# Reading the interface between a minibinder and a blue copper protein-like target

The target is a blue copper protein-like sequence from the plant order Caryophyllales, possibly one domain of a larger protein. Its binding site is mostly loops, with exposed hydrophobic side chains next to polar and acidic ones.

Target sequence: MNKKLSTIAISYITILIYLGYAQVISSKVYTVGDNHGWGPGNDYSKWAKGKTFYKGDILVFHYAEGYSVDEVDAKRFKKCDSTYSLYSATDGNSSITLKKSGVHYFIGGLFNECSQGMNLTLTVN

Starting binder, 88 residues: MKELEVEAIVEIDGKEKSVSIKLIKYDDRYQADVIINGDYIVEFTAVGETPQELAAKVFRKQKENGVELTLAKHVMFDLRDLVNEINA

Computed backbone of the complex, before any changes:
């Protein structure tokens, strides 16, 4: 009786500890700009407002031909400069995993789009 | 009708490359005559009714001709500067 209860209690504790460590690190998937997608003439600071981003979250960018998504540092973001990007894609449907905490900067980096609102700043916890 | 031209030299991976763009603004459209001297010479004309349409066509023609992305971006920035100047 006592040995069976002790074994069941240990198994329960082991399962609870395992479930605690197996707390699903669920990645959230965000479509940047929602139905509007990634392009000039949107306000991505408004899109980002009220959202909390964590490492492992995924940003999905949908955009027309002739645009890009570039991840850049703060200096290049201020200049809308994509010539040295941490990440660059032009395929119209790009997914970027947020791998580092801190501030991340994204621009449309092929033409005038960055200065026309095709830019995004967000903080990853 | 307004016309501007730029010729620029870019160093990529220790190699000198050049870009020549002539931008022509008509009443109803923009034209870009582009020459890129990279690993081989690429030459094309693109026409768009708006700067954005022109830019998309210039980028597409670069991709179609196998222009490497870093060099293609330099071309796009030179085009941007010409468009901004011609419309100033």
């Amino acid at each position: 009786m006592n040995k069976k209860l002790s074994t069941i209690a240990i198994s329960y504790i082991t399962i609870l500890i395992y479930l605690g460590y197996a707390q699903v690190i669920s990645s959230k998937v965000y479509t940047v700009g929602d139905n509007h997608g990634w392009g000039p003439g949107n306000d991505y600071s408004k899109w980002a407002k009220g959202k909390t981003f964590y490492k492992g979250d995924i940003l999905v960018f949908h955009y027309a031909e002739g645009y890009s998504v570039d991840e850049v540092d703060a200096k290049r973001f201020k200049k809308c400069d994509s010539t040295y990007s941490l990440y660059s894609a032009t395929d119209g449907n790009s997914s970027i995993t947020l791998k580092k905490s801190g501030v991340h900067y994204f621009i449309g980096g092929l033409f005038n789009e960055c200065s026309q609102g095709m830019n995004l700043t967000l903080t990853v916890n | 009708m307004k016309e501007l031209e730029v010729e620029a030299i870019v160093e990529i991976d220790g190699k000198e490359k050049s870009v020549s763009i002539k931008l022509i603004k008509y009443d109803d459209r923009y034209q870009a005559d582009v020459i890129i001297n990279g690993d081989y010479i690429v030459e094309f004309t693109a026409v768009g009714e708006t700067p954005q349409e022109l830019a998309a066509k210039v980028f597409r023609k670069q991709k179609e001709n196998g222009v490497e992305l870093t060099l293609a971006k330099h071309v796009m920035f030179d085009l941007r500067d010409l468009v901004n100047e011609i419309n100033a």

The binder uses two helices. At the start, they gather around target Leu110 and Phe111, with helix 1 also reaching target Glu65 and helix 2 reaching target Asp70, Ser82, Thr83 and Asn112. However plausible they look, the structures and binding effects here are computed, not measured.

Every mutation is in the binder, and each mutant is built from and compared with the incumbent, the best design so far.

## Ala56 to Phe

Ala56, in helix 1, only grazes target Glu65 and Gly66. The calculation favors the mutant. Phe56 rests against Gly66, suggesting that a longer side chain closes a gap alanine leaves open. Although binder Phe77 loses contact with target Ser82, this becomes the incumbent.

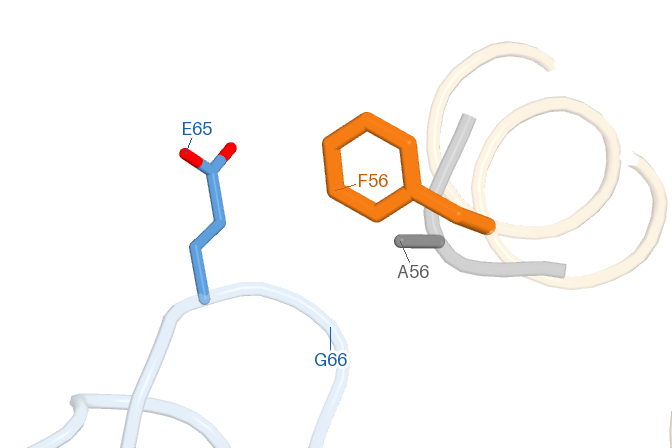
Ala56 to Phe near target Glu65 and Gly66, with the old side chain gray, the new one orange and target residues blue. Dashes in these pictures mark polar contacts in a single prediction; a bond that most other predictions lack is treated as absent in the text.

## His74 to Leu

His74, in helix 2, lies against target Thr83. Computed binding goes down. Leucine finds no lasting contact, binder Lys73 stops packing against target Ser82, and binder Asn84 loses its hydrogen bond to target Asn112. Histidine may suit this polar surface better.

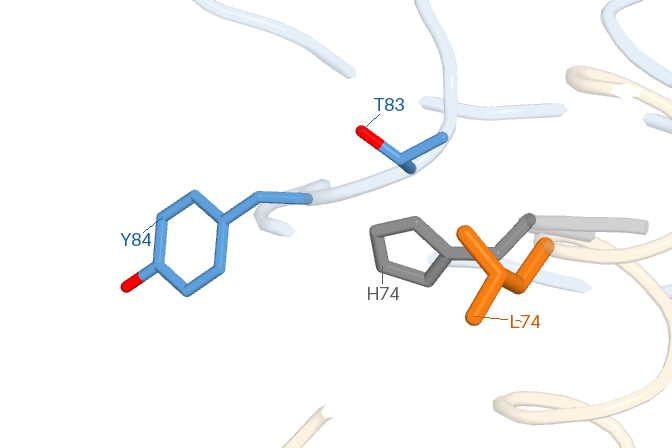
His74 to Leu beside target Thr83 and Tyr84.

## Arg60 to Ser

Arg60, in helix 1, forms a salt bridge with target Glu65. The modelled interface deteriorates sharply. Serine, short and neutral, has no steady partner, so the missing charge pair is the likely cause. Binder Phe59 also leaves target Thr90, and the Asn84 hydrogen bond goes.

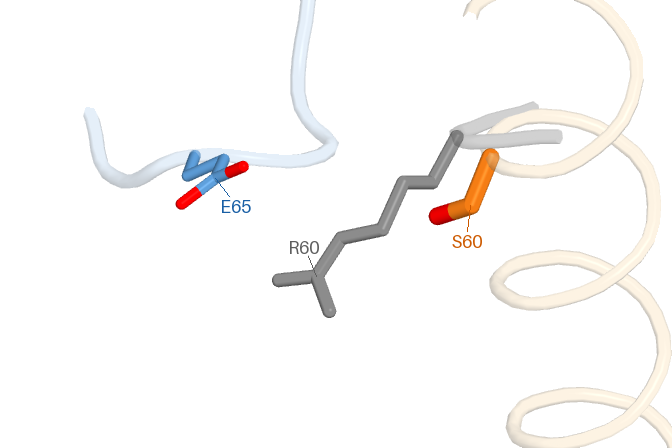
Arg60 to Ser with target Glu65.

## Pro51 to Val and Val83 to Glu

Pro51 in helix 1 and Val83 in helix 2 both touch target Phe111. The pair is predicted to destabilize the complex. Val51 keeps its contact, but Glu83 only skims Phe111 and Asn112, and the Asn84 hydrogen bond is lost. A carboxylate is probably a poor neighbor for that ring, though neither mutation is tested alone.

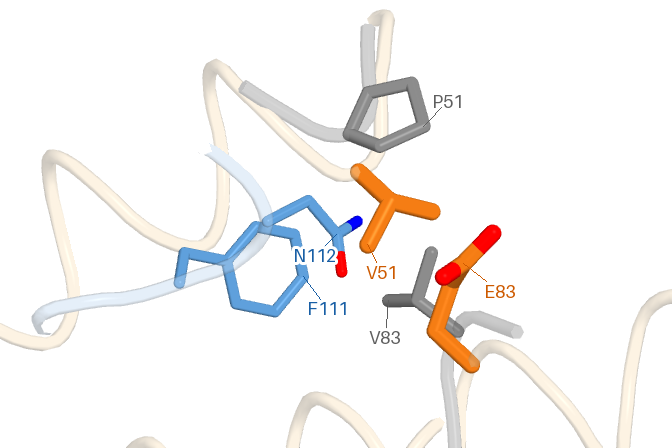
Pro51 to Val and Val83 to Glu near target Phe111 and Asn112.

## Phe59 to Pro and Leu79 to Tyr

Phe59, in helix 1, covers target Thr90 and Leu110, while Leu79, in helix 2, brushes target Phe111. This mutant is strongly disfavored by the calculation and cannot be placed reliably on the target. Proline removes a ring and may distort the helix, while tyrosine may crowd its neighbors. Either could be responsible.

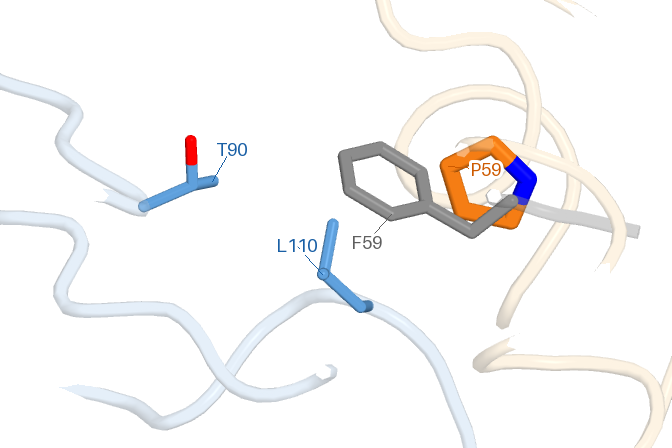
Phe59 to Pro, overlaid on the earlier design's pose, with target Thr90 and Leu110.

## Arg80 to Tyr and Asn84 to Glu

In helix 2, Arg80 hydrogen-bonds to the backbone of target Cys80 and lies along target Phe111 and Asn112. Asn84 hydrogen-bonds to Asn112. Computed binding falls steeply. Tyr80 retains the packing but not the backbone bond, Glu84 holds no contact, and binder Gln52 loses its hydrogen bond to target Glu113. The lost polar contacts plausibly explain the drop, but the blame cannot be divided.

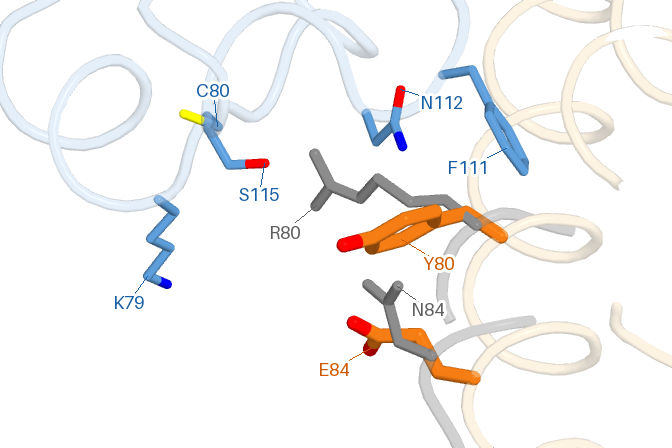
Arg80 to Tyr and Asn84 to Glu near target Cys80, Phe111 and Asn112.

## Phe59 to Trp and Lys73 to Leu

Phe59 sits on target Thr90 and Leu110. Lys73, in helix 2, forms a salt bridge with target Asp70, hydrogen-bonds to Ser85, Ser88 and the Ser82 backbone, and leans on Ser82 and Leu110. The mutations are predicted to destabilize the complex greatly, leaving no trustworthy binding geometry. Leucine cannot make those polar bonds, and tryptophan may be too bulky.

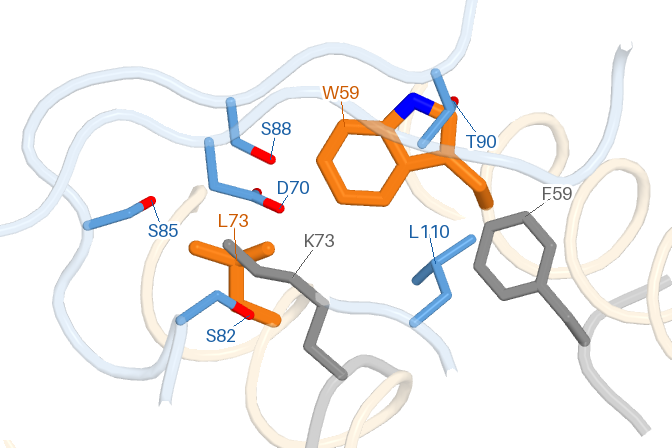
Phe59 to Trp and Lys73 to Leu among target Asp70, Ser82, Ser85, Ser88, Thr90 and Leu110.

## Gln52 to Arg and His74 to Leu

Gln52, in helix 1, hydrogen-bonds to target Glu113, and His74 touches target Thr83. The calculation disfavors the pair. Yet Arg52 gains a salt bridge to Glu113, plus packing and a hydrogen bond with target Tyr67, and Leu74 keeps Thr83 this time. These contacts do not explain the result, though His74 to Leu is already unfavorable alone.

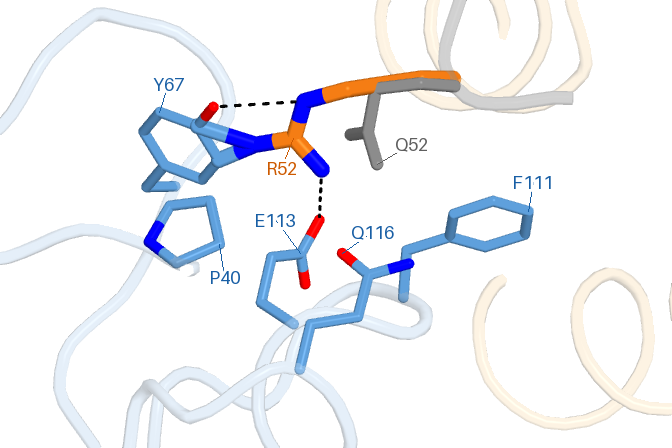
Gln52 to Arg near target Tyr67, Phe111 and Glu113.

## His74 to Gly and Arg80 to Lys

His74 meets target Thr83, while Arg80 engages the target's Cys80 backbone, Phe111 and Asn112. The modelled interface deteriorates badly. Lys80 keeps the same kinds of contact, and Gly74 hardly reaches Thr83. That seems too little for such a drop. Glycine may loosen helix 2, or lysine may imitate arginine imperfectly.

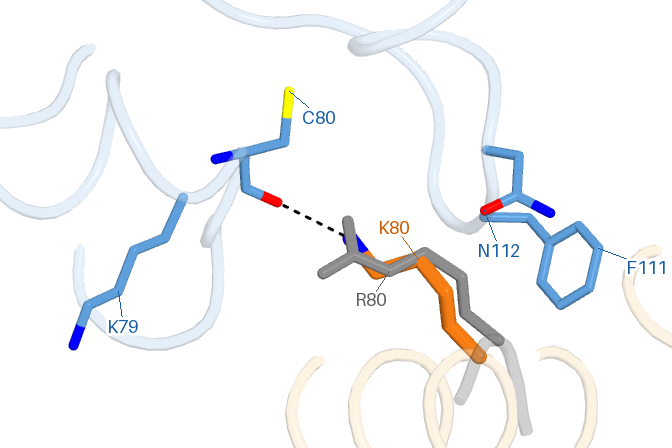
Arg80 to Lys with target Lys79, Cys80, Phe111 and Asn112.

## Lys73 to Leu

Lys73 ties together target Asp70, Ser82, Ser85 and Ser88. With this mutation, computed binding goes down. Leucine makes only glancing contacts, and the Asn84 hydrogen bond disappears. This patch apparently wants a charged hydrogen-bond donor. The loss is milder than with Phe59 to Trp included, implying that tryptophan adds a cost there.

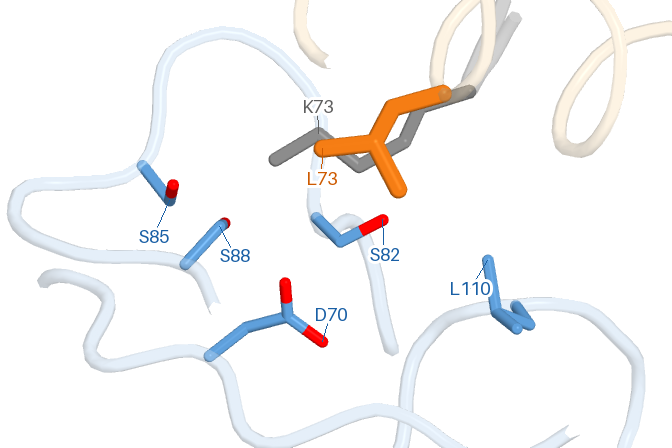
Lys73 to Leu among target Asp70, Ser82, Ser85, Ser88 and Leu110.

## Gln52 to Gly and Phe59 to Glu

Gln52 bonds to target Glu113, and Phe59 rests on target Thr90 and Leu110. The calculation heavily disfavors this mutant and yields no dependable placement. Glycine removes a hydrogen-bonding side chain, and glutamate would put a charge against Leu110, so both could contribute.

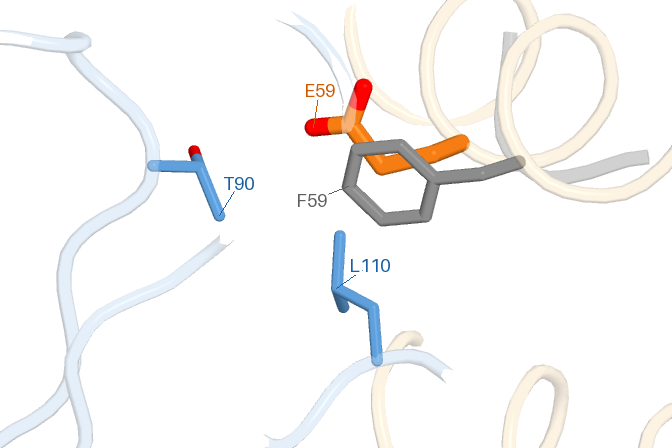
Phe59 to Glu beside target Thr90 and Leu110.

## Gln52 to Arg and Lys73 to Asp

Gln52 pairs with target Glu113, and Lys73 with target Asp70 and the nearby serines. Computed binding drops a long way, and the binder's position becomes uncertain. Repulsion between binder Asp73 and target Asp70 is a reasonable inference, although Arg52 is never tested alone.

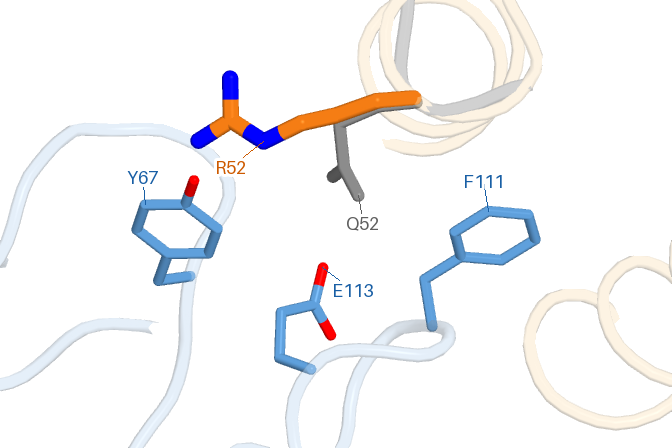
Gln52 to Arg, overlaid on the earlier design's pose, with target Tyr67, Phe111 and Glu113.

## Phe56 to Lys and Phe77 to Lys

Phe56 touches target Gly66, and Phe77, in helix 2, touches target Asp81 and Thr83. Computed binding is essentially unchanged, so the incumbent stays. Lys56 lies against target Tyr67 and Lys77 keeps the old partners, while the hydrogen bonds from binder Gln52 and Asn84 vanish. Lysine's long chain may stand in for a ring, or opposing effects may cancel.

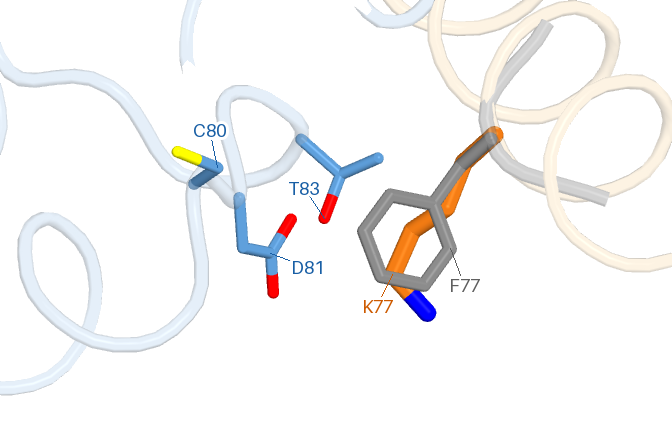
Phe77 to Lys near target Cys80, Asp81 and Thr83.

## Glu68 to Asp and Phe77 to His

Glu68 sits in a binder loop with no stable target contact, while Phe77 lies on target Asp81 and Thr83. The modelled interface improves, and both mutations are carried forward. His77 keeps those contacts, adds packing against target Ser82, and hydrogen-bonds to Ser82 and the target's Gly109 backbone. Asp68 still has no steady partner. The polar ring is the likelier contributor, but no mutant isolates it.

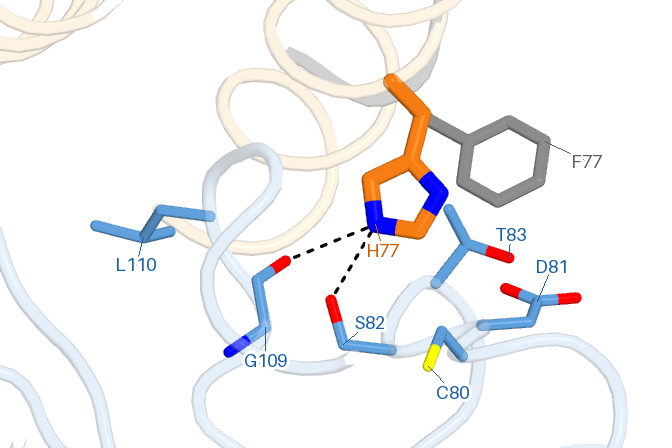
Phe77 to His among target Asp81, Ser82, Thr83 and Gly109.

## Phe56 to His and Phe59 to Leu

In the new incumbent, Phe56 covers target Gly66 and Tyr67, and Phe59 covers target Thr90 and Leu110. A large destabilization of the complex is predicted. His56 retains both partners, while Leu59 keeps Leu110 but trades Thr90 for Gly66. Shrinking two neighboring hydrophobic side chains may leave helix 1 less snugly seated.

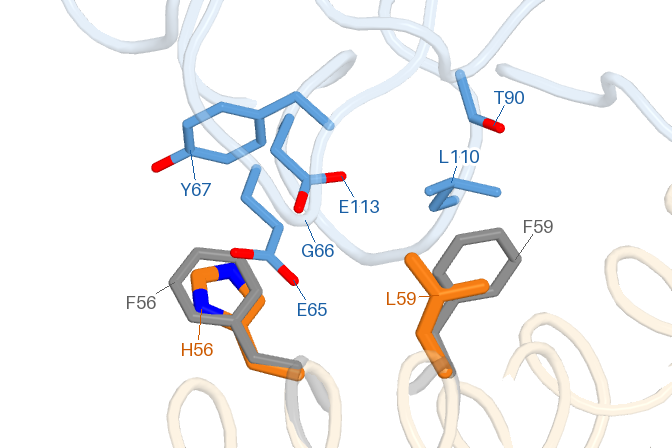
Phe56 to His and Phe59 to Leu near target Gly66, Tyr67, Thr90 and Leu110.

## His74 to Thr

His74 still rests against target Thr83. This mutation is disfavored by the calculation. Thr74 makes only faint contact, probably because it is shorter, and its branched side chain may also suit the helix less well.

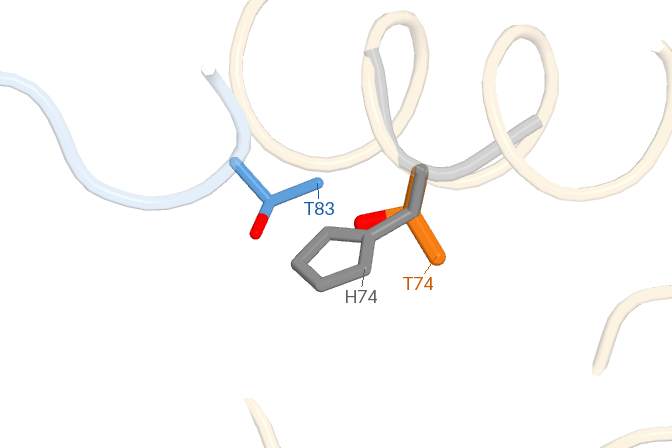
His74 to Thr beside target Thr83.

## Phe59 to Leu

Phe59 spans target Thr90 and Leu110. Computed binding declines. Leucine again touches Gly66 and Leu110 but misses Thr90, suggesting that shape matters as well as hydrophobicity. The decline is smaller than with Phe56 to His included, so His56 appears to carry its own penalty in that pairing.

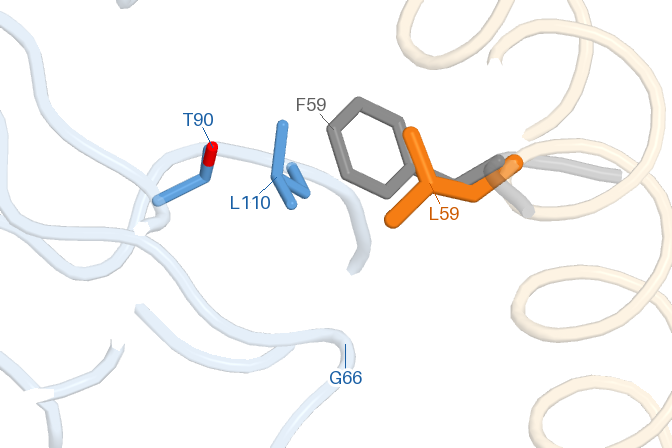
Phe59 to Leu with target Gly66, Thr90 and Leu110.

## The resulting design

The best design overall carries Ala56 to Phe, Glu68 to Asp and Phe77 to His. The calculation strongly favors it over the start, and its interface is predicted with confidence.

Final sequence: MKELEVEAIVEIDGKEKSVSIKLIKYDDRYQADVIINGDYIVEFTAVGETPQELAFKVFRKQKENGVDLTLAKHVMHDLRDLVNEINA

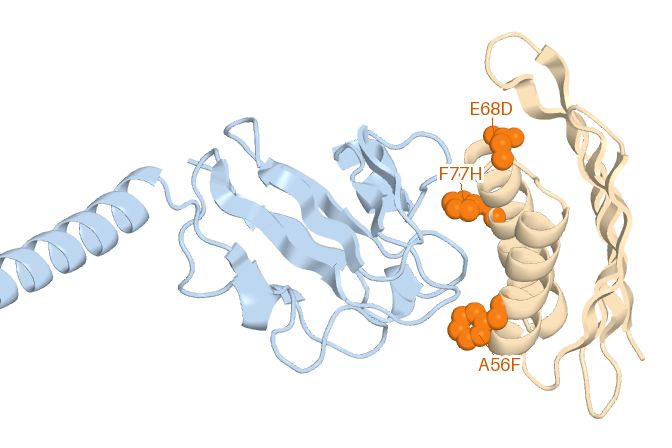
The whole final complex, with the target pale blue, the binder pale orange and side chains that differ from the start as orange spheres.

## What this target wants from a binder

On helix 1, the predictions favor phenylalanine at 59, across target Thr90 and Leu110, and arginine at 60, opposite target Glu65. Position 56 prefers a side chain that reaches target Gly66 or Tyr67, with phenylalanine the best supported. Binder Pro51, Ala55, Leu79 and Val83 give target Phe111 a nonpolar surround.

On helix 2, they favor side chains that both pack and hydrogen-bond: lysine at 73 for target Asp70 and its neighboring serines, probably histidine at 77 for target Ser82 and Gly109, and probably arginine at 80 for the target's Cys80 and Phe111 backbones. Binder His74 is best kept against target Thr83, and binder Gln52 and Asn84 supply hydrogen bonds to target Glu113 and Asn112.

The predictions argue against removing the positive charges at 60 and 73 or replacing Phe59 or His74. On the weaker evidence of paired mutations, they also discourage acidic residues at 59, 73, 83 and 84, and new glycines or prolines within the two helices.